The target is the DUF7674 domain-containing protein from Actinomycetes, and the binder is a minibinder of 93 residues.

Target sequence: MTTPGVPPTDGTTPQPPAPGAPGGSAPAPAASPDVRFVEELVAELPGFADAYEAHVFNENGVLPHVFFMDVVEETVQAFLGEESDVPDWRRTLDFLEERTGSDTPEVQAVIVTSFLNDLPYPGQPGHDIVRHLPPRMAATFSRIRPKG
Starting binder: MDARREAKRLYEEYFTIIEQIDKDEFEDFLESLLDSFIDLLVELADDEDEVDEAFDRFIVFIDFLFDRHGIPFDEDEFRDELQSRFEEAKEER

Every structure and every verdict on binding below was computed; none has been tested at the bench.

The first candidate carried R4M/K8E/R68E, with the first two mutations on the binder's helix 1 and the third on helix 3. Predicted binding to the target was greatly diminished by them, and the starting binder remained the running best. R4 had rested on the target's M69 and formed a salt bridge with D118; M4 made no lasting contact. K8 had also paired with D118, whereas E8 set a negative charge near that acid, a likely source of repulsion. Position 68 touched P105 only lightly before and after. The three mutations were not separated.

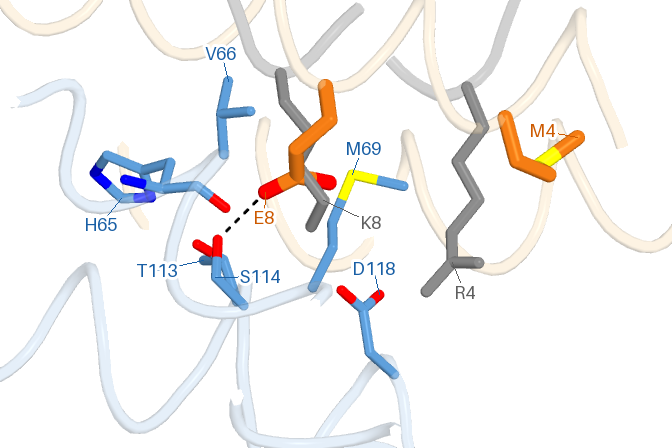
K8E and R4M, shown with target residues H65, V66, M69, T113, S114 and D118; old side chains are gray, new ones orange and the target's residues blue. These views use one predicted model apiece and draw its polar contacts as dashes; some don't hold up in repeat predictions, and the text doesn't count them.

Next came E19Q/R57W/F61Y, the first on helix 1 and the others on helix 3. For this variant, the predicted strength of binding shrank, and the mutations were dropped. R57 had held a salt bridge with the target's D118; W57 only grazed D118 and N117. Y61 did gain contacts, lying against H65 and T113 and hydrogen-bonding to S114, while Q19 lightly met P105 and E106. The loss of a positive charge facing D118 may have outweighed these gains, though the trial cannot assign blame.

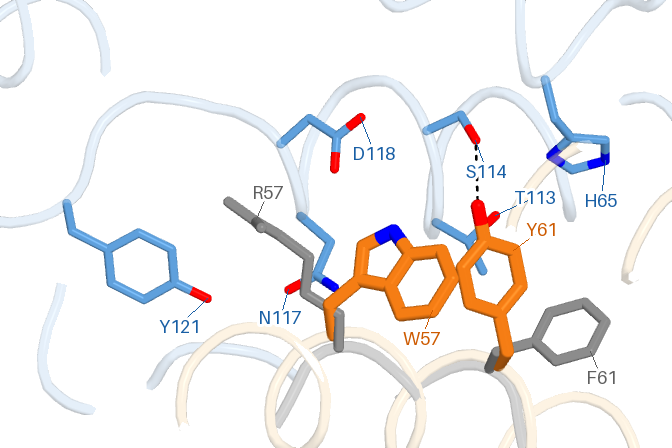
R57W and F61Y, shown with target residues H65, T113, S114, N117, D118 and Y121.

Where E12K/R57I/R68Q was made, the binder's computed affinity slipped a long way, and the running best stood. E12, on helix 1, had lain against the target's L63 and H65 and hydrogen-bonded to the backbone of H65, despite sitting near the acid D34. K12 formed a salt bridge with D34 and a hydrogen bond to S32, apparently a better match of charge. Yet the whole binder shifted on the target, R4 came away from M69, and I57 could not replace the salt bridge of R57 with D118. A locally sensible pairing evidently did not make up for the rest.

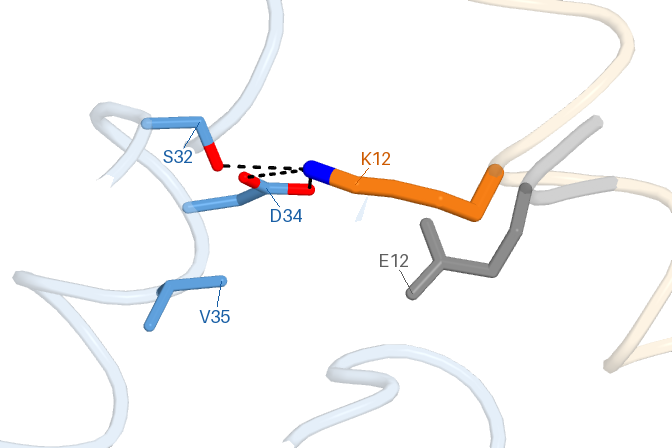
E12K, with the old binder laid onto the new pose, shown with target residues S32, D34 and V35.

Taken alone, the R9Y variant was predicted to bind the target about as tightly as the running best, which was left unchanged. R9, on helix 1, had formed a salt bridge with the target's E59. Y9 exchanged it for a hydrogen bond to the same residue and laid its ring against E59, L63 and V66. The added aromatic contact probably offset the lost charge pairing.

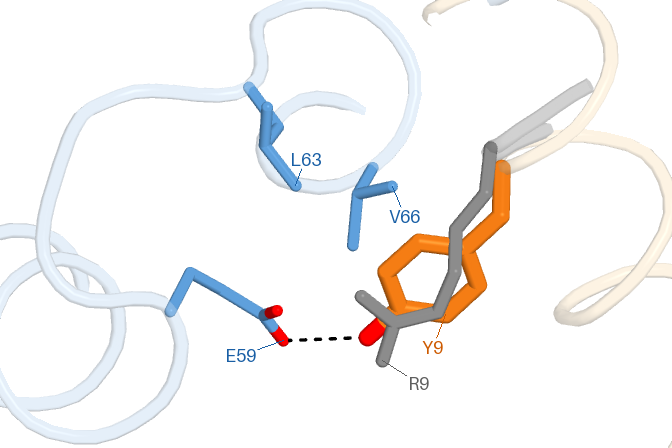
R9Y, shown with target residues E59, L63 and V66.

R5K/E12Y/F15I, all on helix 1, yielded a binder that, compared to the running best, was expected to grip the target less firmly; it was set aside. K5 kept everything R5 had: the salt bridge with E59 and the contacts with V66 and M69. Y12 still covered L63 and H65 and added P64, but lost the hydrogen bond to the backbone of H65. F15 had leaned on E106 and A109, while I15 met A109 only in passing. The weakening more likely stems from positions 12 and 15 than from the conservative change at 5.

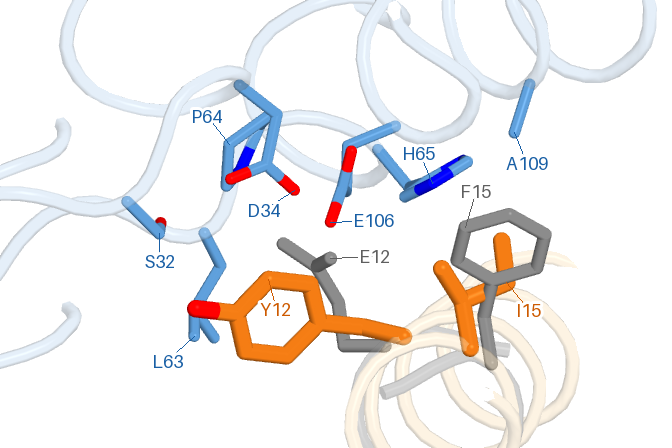
E12Y and F15I, shown with target residues S32, D34, L63, P64, H65, E106 and A109.

With K8Q/F15L/R68N in place, predicted binding stayed about level, and the running best was kept. Q8 gave up the salt bridge with the target's D118, but it hydrogen-bonded to S114 and to the backbone of H65 and still covered V66 and M69. L15 moved its contact from E106 and A109 to H65, and N68 lost the light touch on P105. A neutral, polar side chain at position 8 seems tolerable where the acid of the first candidate may not have been.

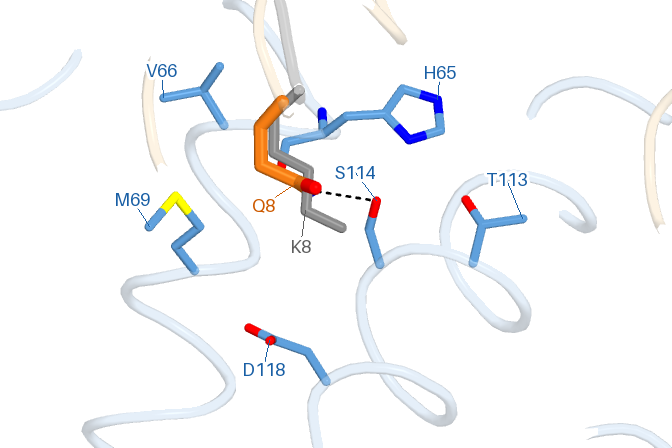
K8Q, shown with target residues H65, V66, M69, T113, S114 and D118.

The candidate E12S/F15L/V60R was examined next. Predicted binding was greatly diminished, and none of the three mutations was retained. S12 still touched the target's H65 but lost L63 and the backbone hydrogen bond. L15 again turned to H65. On helix 3, V60 had rested on N117 and I144; R60 kept both and reached R145, placing two positive charges close together, which may have contributed. The binder also shifted on the target, so no single mutation can be held responsible.

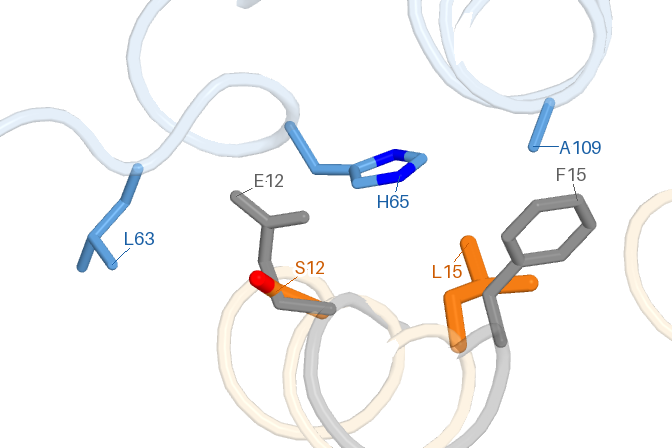
E12S and F15L, with the old binder laid onto the new pose, shown with target residues L63, H65 and A109.

For the R5D variant, the predicted strength of binding shrank, and R5 was kept. This single mutation reversed the charge at a helix 1 position whose arginine had paired with the target's E59 and covered V66 and M69. D5 retained only a slight contact with M69. R4 also lost its salt bridge with D118, although F15 gained contact with H65. An acid cannot form the attraction to E59 that arginine did, which probably accounts for much of the loss.

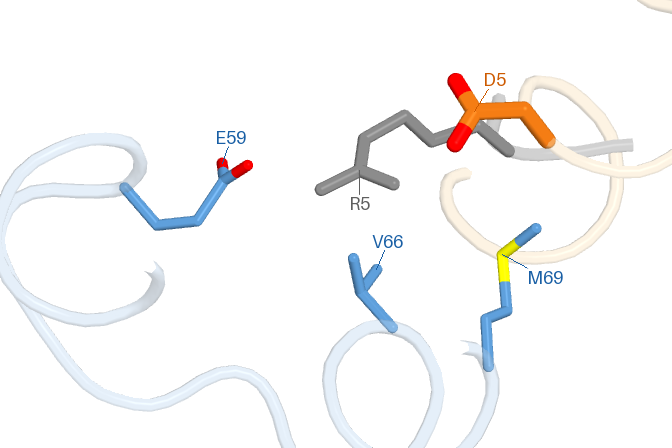
R5D, shown with target residues E59, V66 and M69.

Where F64D was made, on helix 3, the binder's computed affinity slipped, and the phenylalanine stayed. F64 had spread across the target's Q108, A109, V112 and T113. D64 kept no more than a glancing contact with A109. A small charged group is probably a poor substitute for a broad hydrophobic one beside A109 and V112.

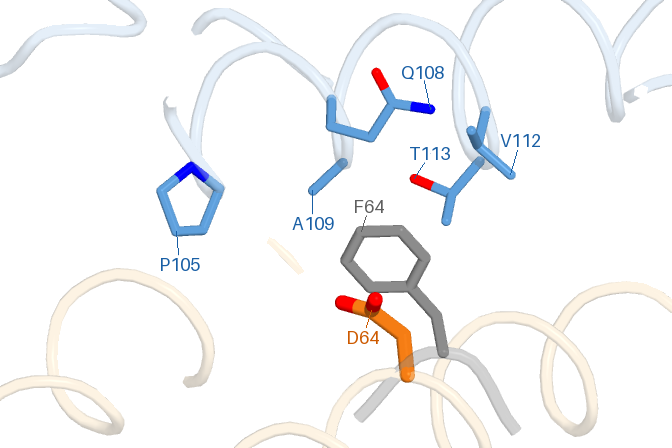
F64D, shown with target residues P105, Q108, A109, V112 and T113.

Taken alone, the F64A variant was predicted to bind the target much less tightly than the running best, which again carried on unaltered. Alanine is hydrophobic, so polarity was not the difficulty here; it is simply small. A64 only brushed T113, and the contacts with Q108, A109 and V112 vanished. F15 picked up H65, but that evidently did not compensate. Lost bulk is the likely reason.

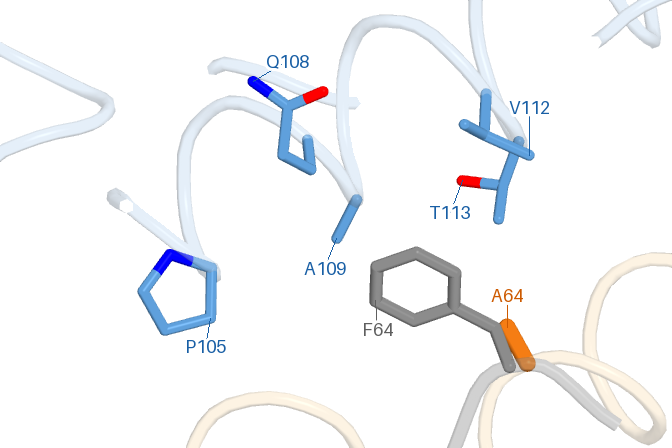
F64A, shown with target residues P105, Q108, A109, V112 and T113.

V60G yielded a binder that, compared to the running best, was expected to grip the target about as firmly, and it was not adopted. V60 had lain against the target's N117 and I144, and G60 made only faint contact with N117. K8 also lost H65, and F64 lost Q108. In return, F15 reached H65, D56 reached Y121, and the backbone of R57 hydrogen-bonded to N117. These gains elsewhere may have balanced the losses.

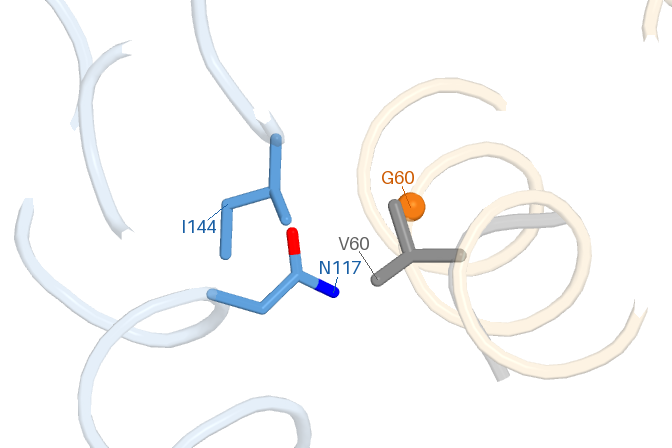
V60G, shown with target residues N117 and I144.

With R4K/Y11F/E12D in place, all on helix 1, predicted binding rose, and the three mutations were carried forward together. K4 preserved the contact with the target's M69 and the salt bridge with D118. F11 lay against H65, which Y11 had only skimmed. D12 remained close to the like-charged D34, yet it covered L63, P64 and H65 and hydrogen-bonded to the backbones of H65 and V66. V60 gained T113, while R57 lost its salt bridge with D118. The fuller contact around H65 may explain the improvement, but the mutations were not tried singly.

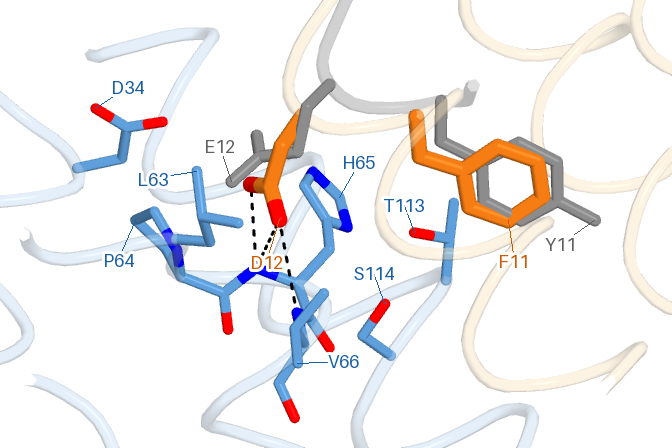
E12D and Y11F, shown with target residues D34, L63, P64, H65, V66, T113 and S114.

V60S was then examined on this new background. Predicted binding to the target was greatly diminished by it, and V60 was retained. The valine had touched the target's T113 and N117; S60 kept only N117, even as R57 recovered its salt bridge with D118. Replacing a hydrophobic side chain with a small polar one may have hurt. Size alone is not a sufficient reason, since V60G had cost little in the earlier background, and the contacts do not settle the difference.

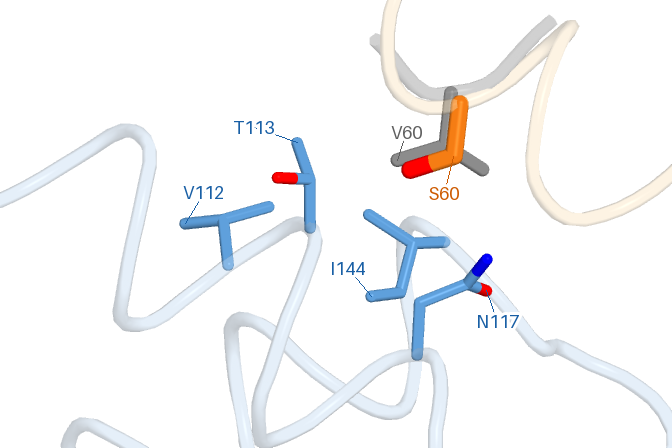
V60S, shown with target residues V112, T113, N117 and I144.

For the E53Q variant, the predicted strength of binding shrank, and E53 stayed in place. This helix 3 residue had made no lasting contact with the target, whereas Q53 lay against Y121. An added contact thus accompanied a weaker prediction, and nothing in the contacts explains why.

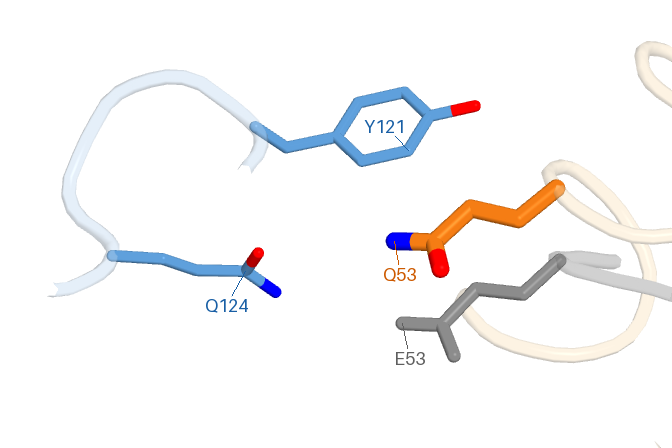
E53Q, shown with target residues Y121 and Q124.

Where R57Q was made, the binder's computed affinity slipped, and the arginine was kept. In the running best, R57 only lightly touched the target's N117 and D118, and Q57 did the same. The contacts are therefore little help. Glutamine does lack the positive charge that arginine holds near D118, which is a possible reason.

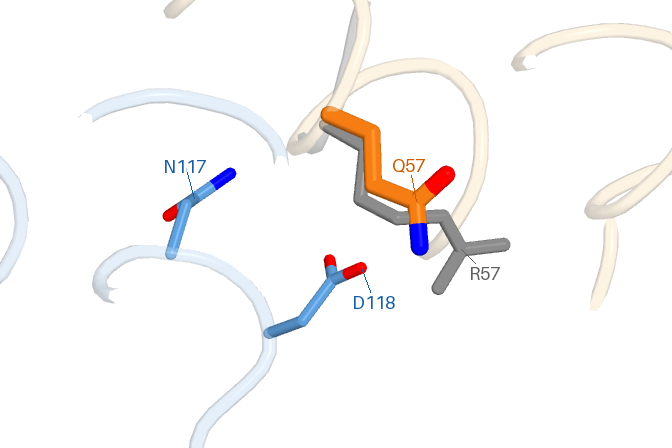
R57Q, shown with target residues N117 and D118.

Taken together, V60S/F64V/S84R gave a variant predicted to bind the target much less tightly than the running best, and all three were discarded. S60 hydrogen-bonded to T113 and N117. V64 held A109 but lost Q108, and R84, on helix 4, reached nothing. Contacts gained by F11, E53 and R57 did not rescue the design. V60S had already been costly alone, so it is the likeliest culprit; the effect of F64V remained open.

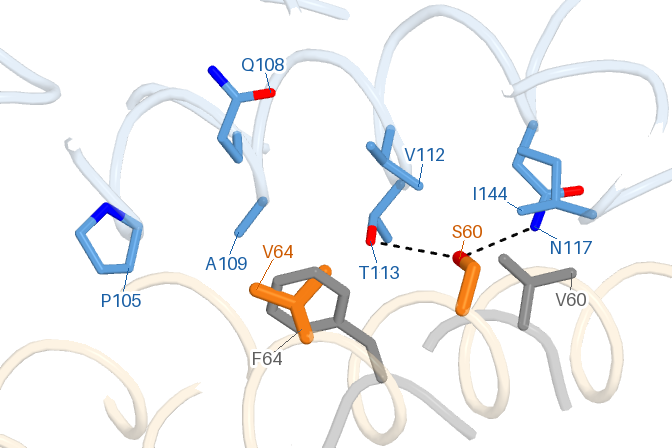
V60S and F64V, shown with target residues P105, Q108, A109, V112, T113, N117 and I144.

F15V yielded a binder that, compared to the running best, was expected to grip the target more firmly, and the mutation was carried forward. F15 had touched the target's P105, E106 and A109; V15 kept only E106. The smaller side chain thus did better with fewer contacts, which the contacts themselves cannot explain.

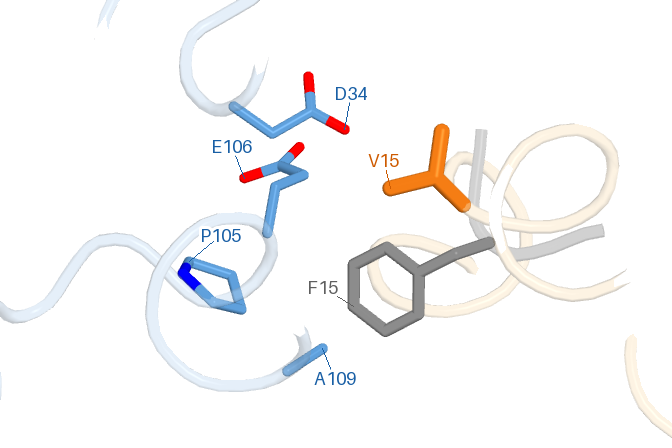
F15V, shown with target residues D34, P105, E106 and A109.

With E19V/F64V/R68H in place, predicted binding rose, and all three mutations were adopted. E19 had sat close to the like-charged E106 of the target; V19 removed that clash of charges and covered both P105 and E106, a plausible source of the gain. V64 kept Q108, A109 and V112, and H68 kept P105. F11 added T113, V60 added V112 and F61 added H65, while K8 lost its hydrogen bond to the backbone of T113. The share owed to each mutation is unknown.

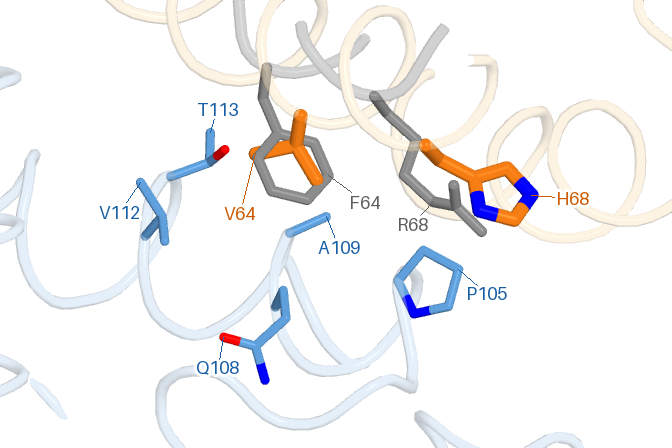
F64V and R68H, shown with target residues P105, Q108, A109, V112 and T113.

This last candidate is the overall best, and it is predicted to bind far better than the starting binder. It differs by R4K, Y11F, E12D, F15V, E19V, F64V and R68H.

Final binder: MDAKREAKRLFDEYVTIIVQIDKDEFEDFLESLLDSFIDLLVELADDEDEVDEAFDRFIVFIDVLFDHHGIPFDEDEFRDELQSRFEEAKEER

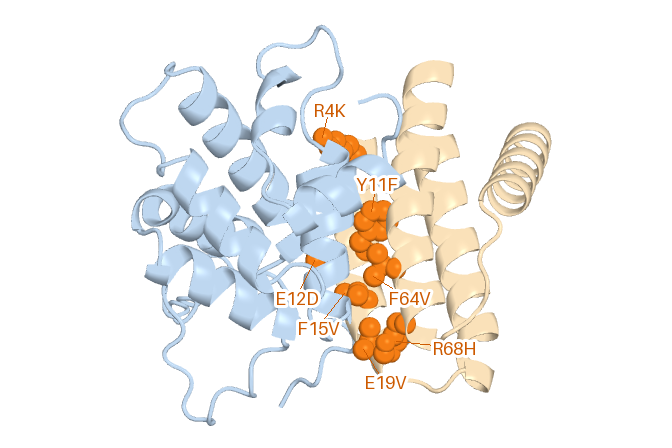
The whole final complex, with the target in pale blue, the binder in pale orange and the side chains that differ from the start as orange spheres.

What the predictions favor is a binder that lays helices 1 and 3 on this target. On helix 1, positions 4, 5 and 8 suit long, positively charged side chains, which meet the target's D118 and E59 while covering M69 and V66. Acids there did poorly: clearly at position 5, and in company at position 8, where glutamine was tolerated. Position 9 accepts arginine or tyrosine beside E59.

Position 11 appears to suit phenylalanine against H65, and position 12 a short acid that hydrogen-bonds to the backbones of H65 and V66, though both were favored only in company. Lysine, tyrosine and serine at 12 all appeared in weaker candidates, never alone. Valine is favored at 15, and probably at 19, where it avoids a negative charge near E106.

On helix 3, position 60 favors valine against V112, T113, N117 and I144; serine was costly, while glycine was tolerated in an earlier background. Position 64 needs a hydrophobic side chain of some bulk against Q108, A109 and V112: alanine and aspartate both failed in the predictions, and valine served in the final design. Arginine is the safer choice at 57, and histidine at 68 is acceptable against P105. The main things to avoid are acids facing E59 or D118, and small or charged side chains at position 64. Contact counting alone is also a poor guide, since F15V gained with fewer contacts and E53Q lost with more.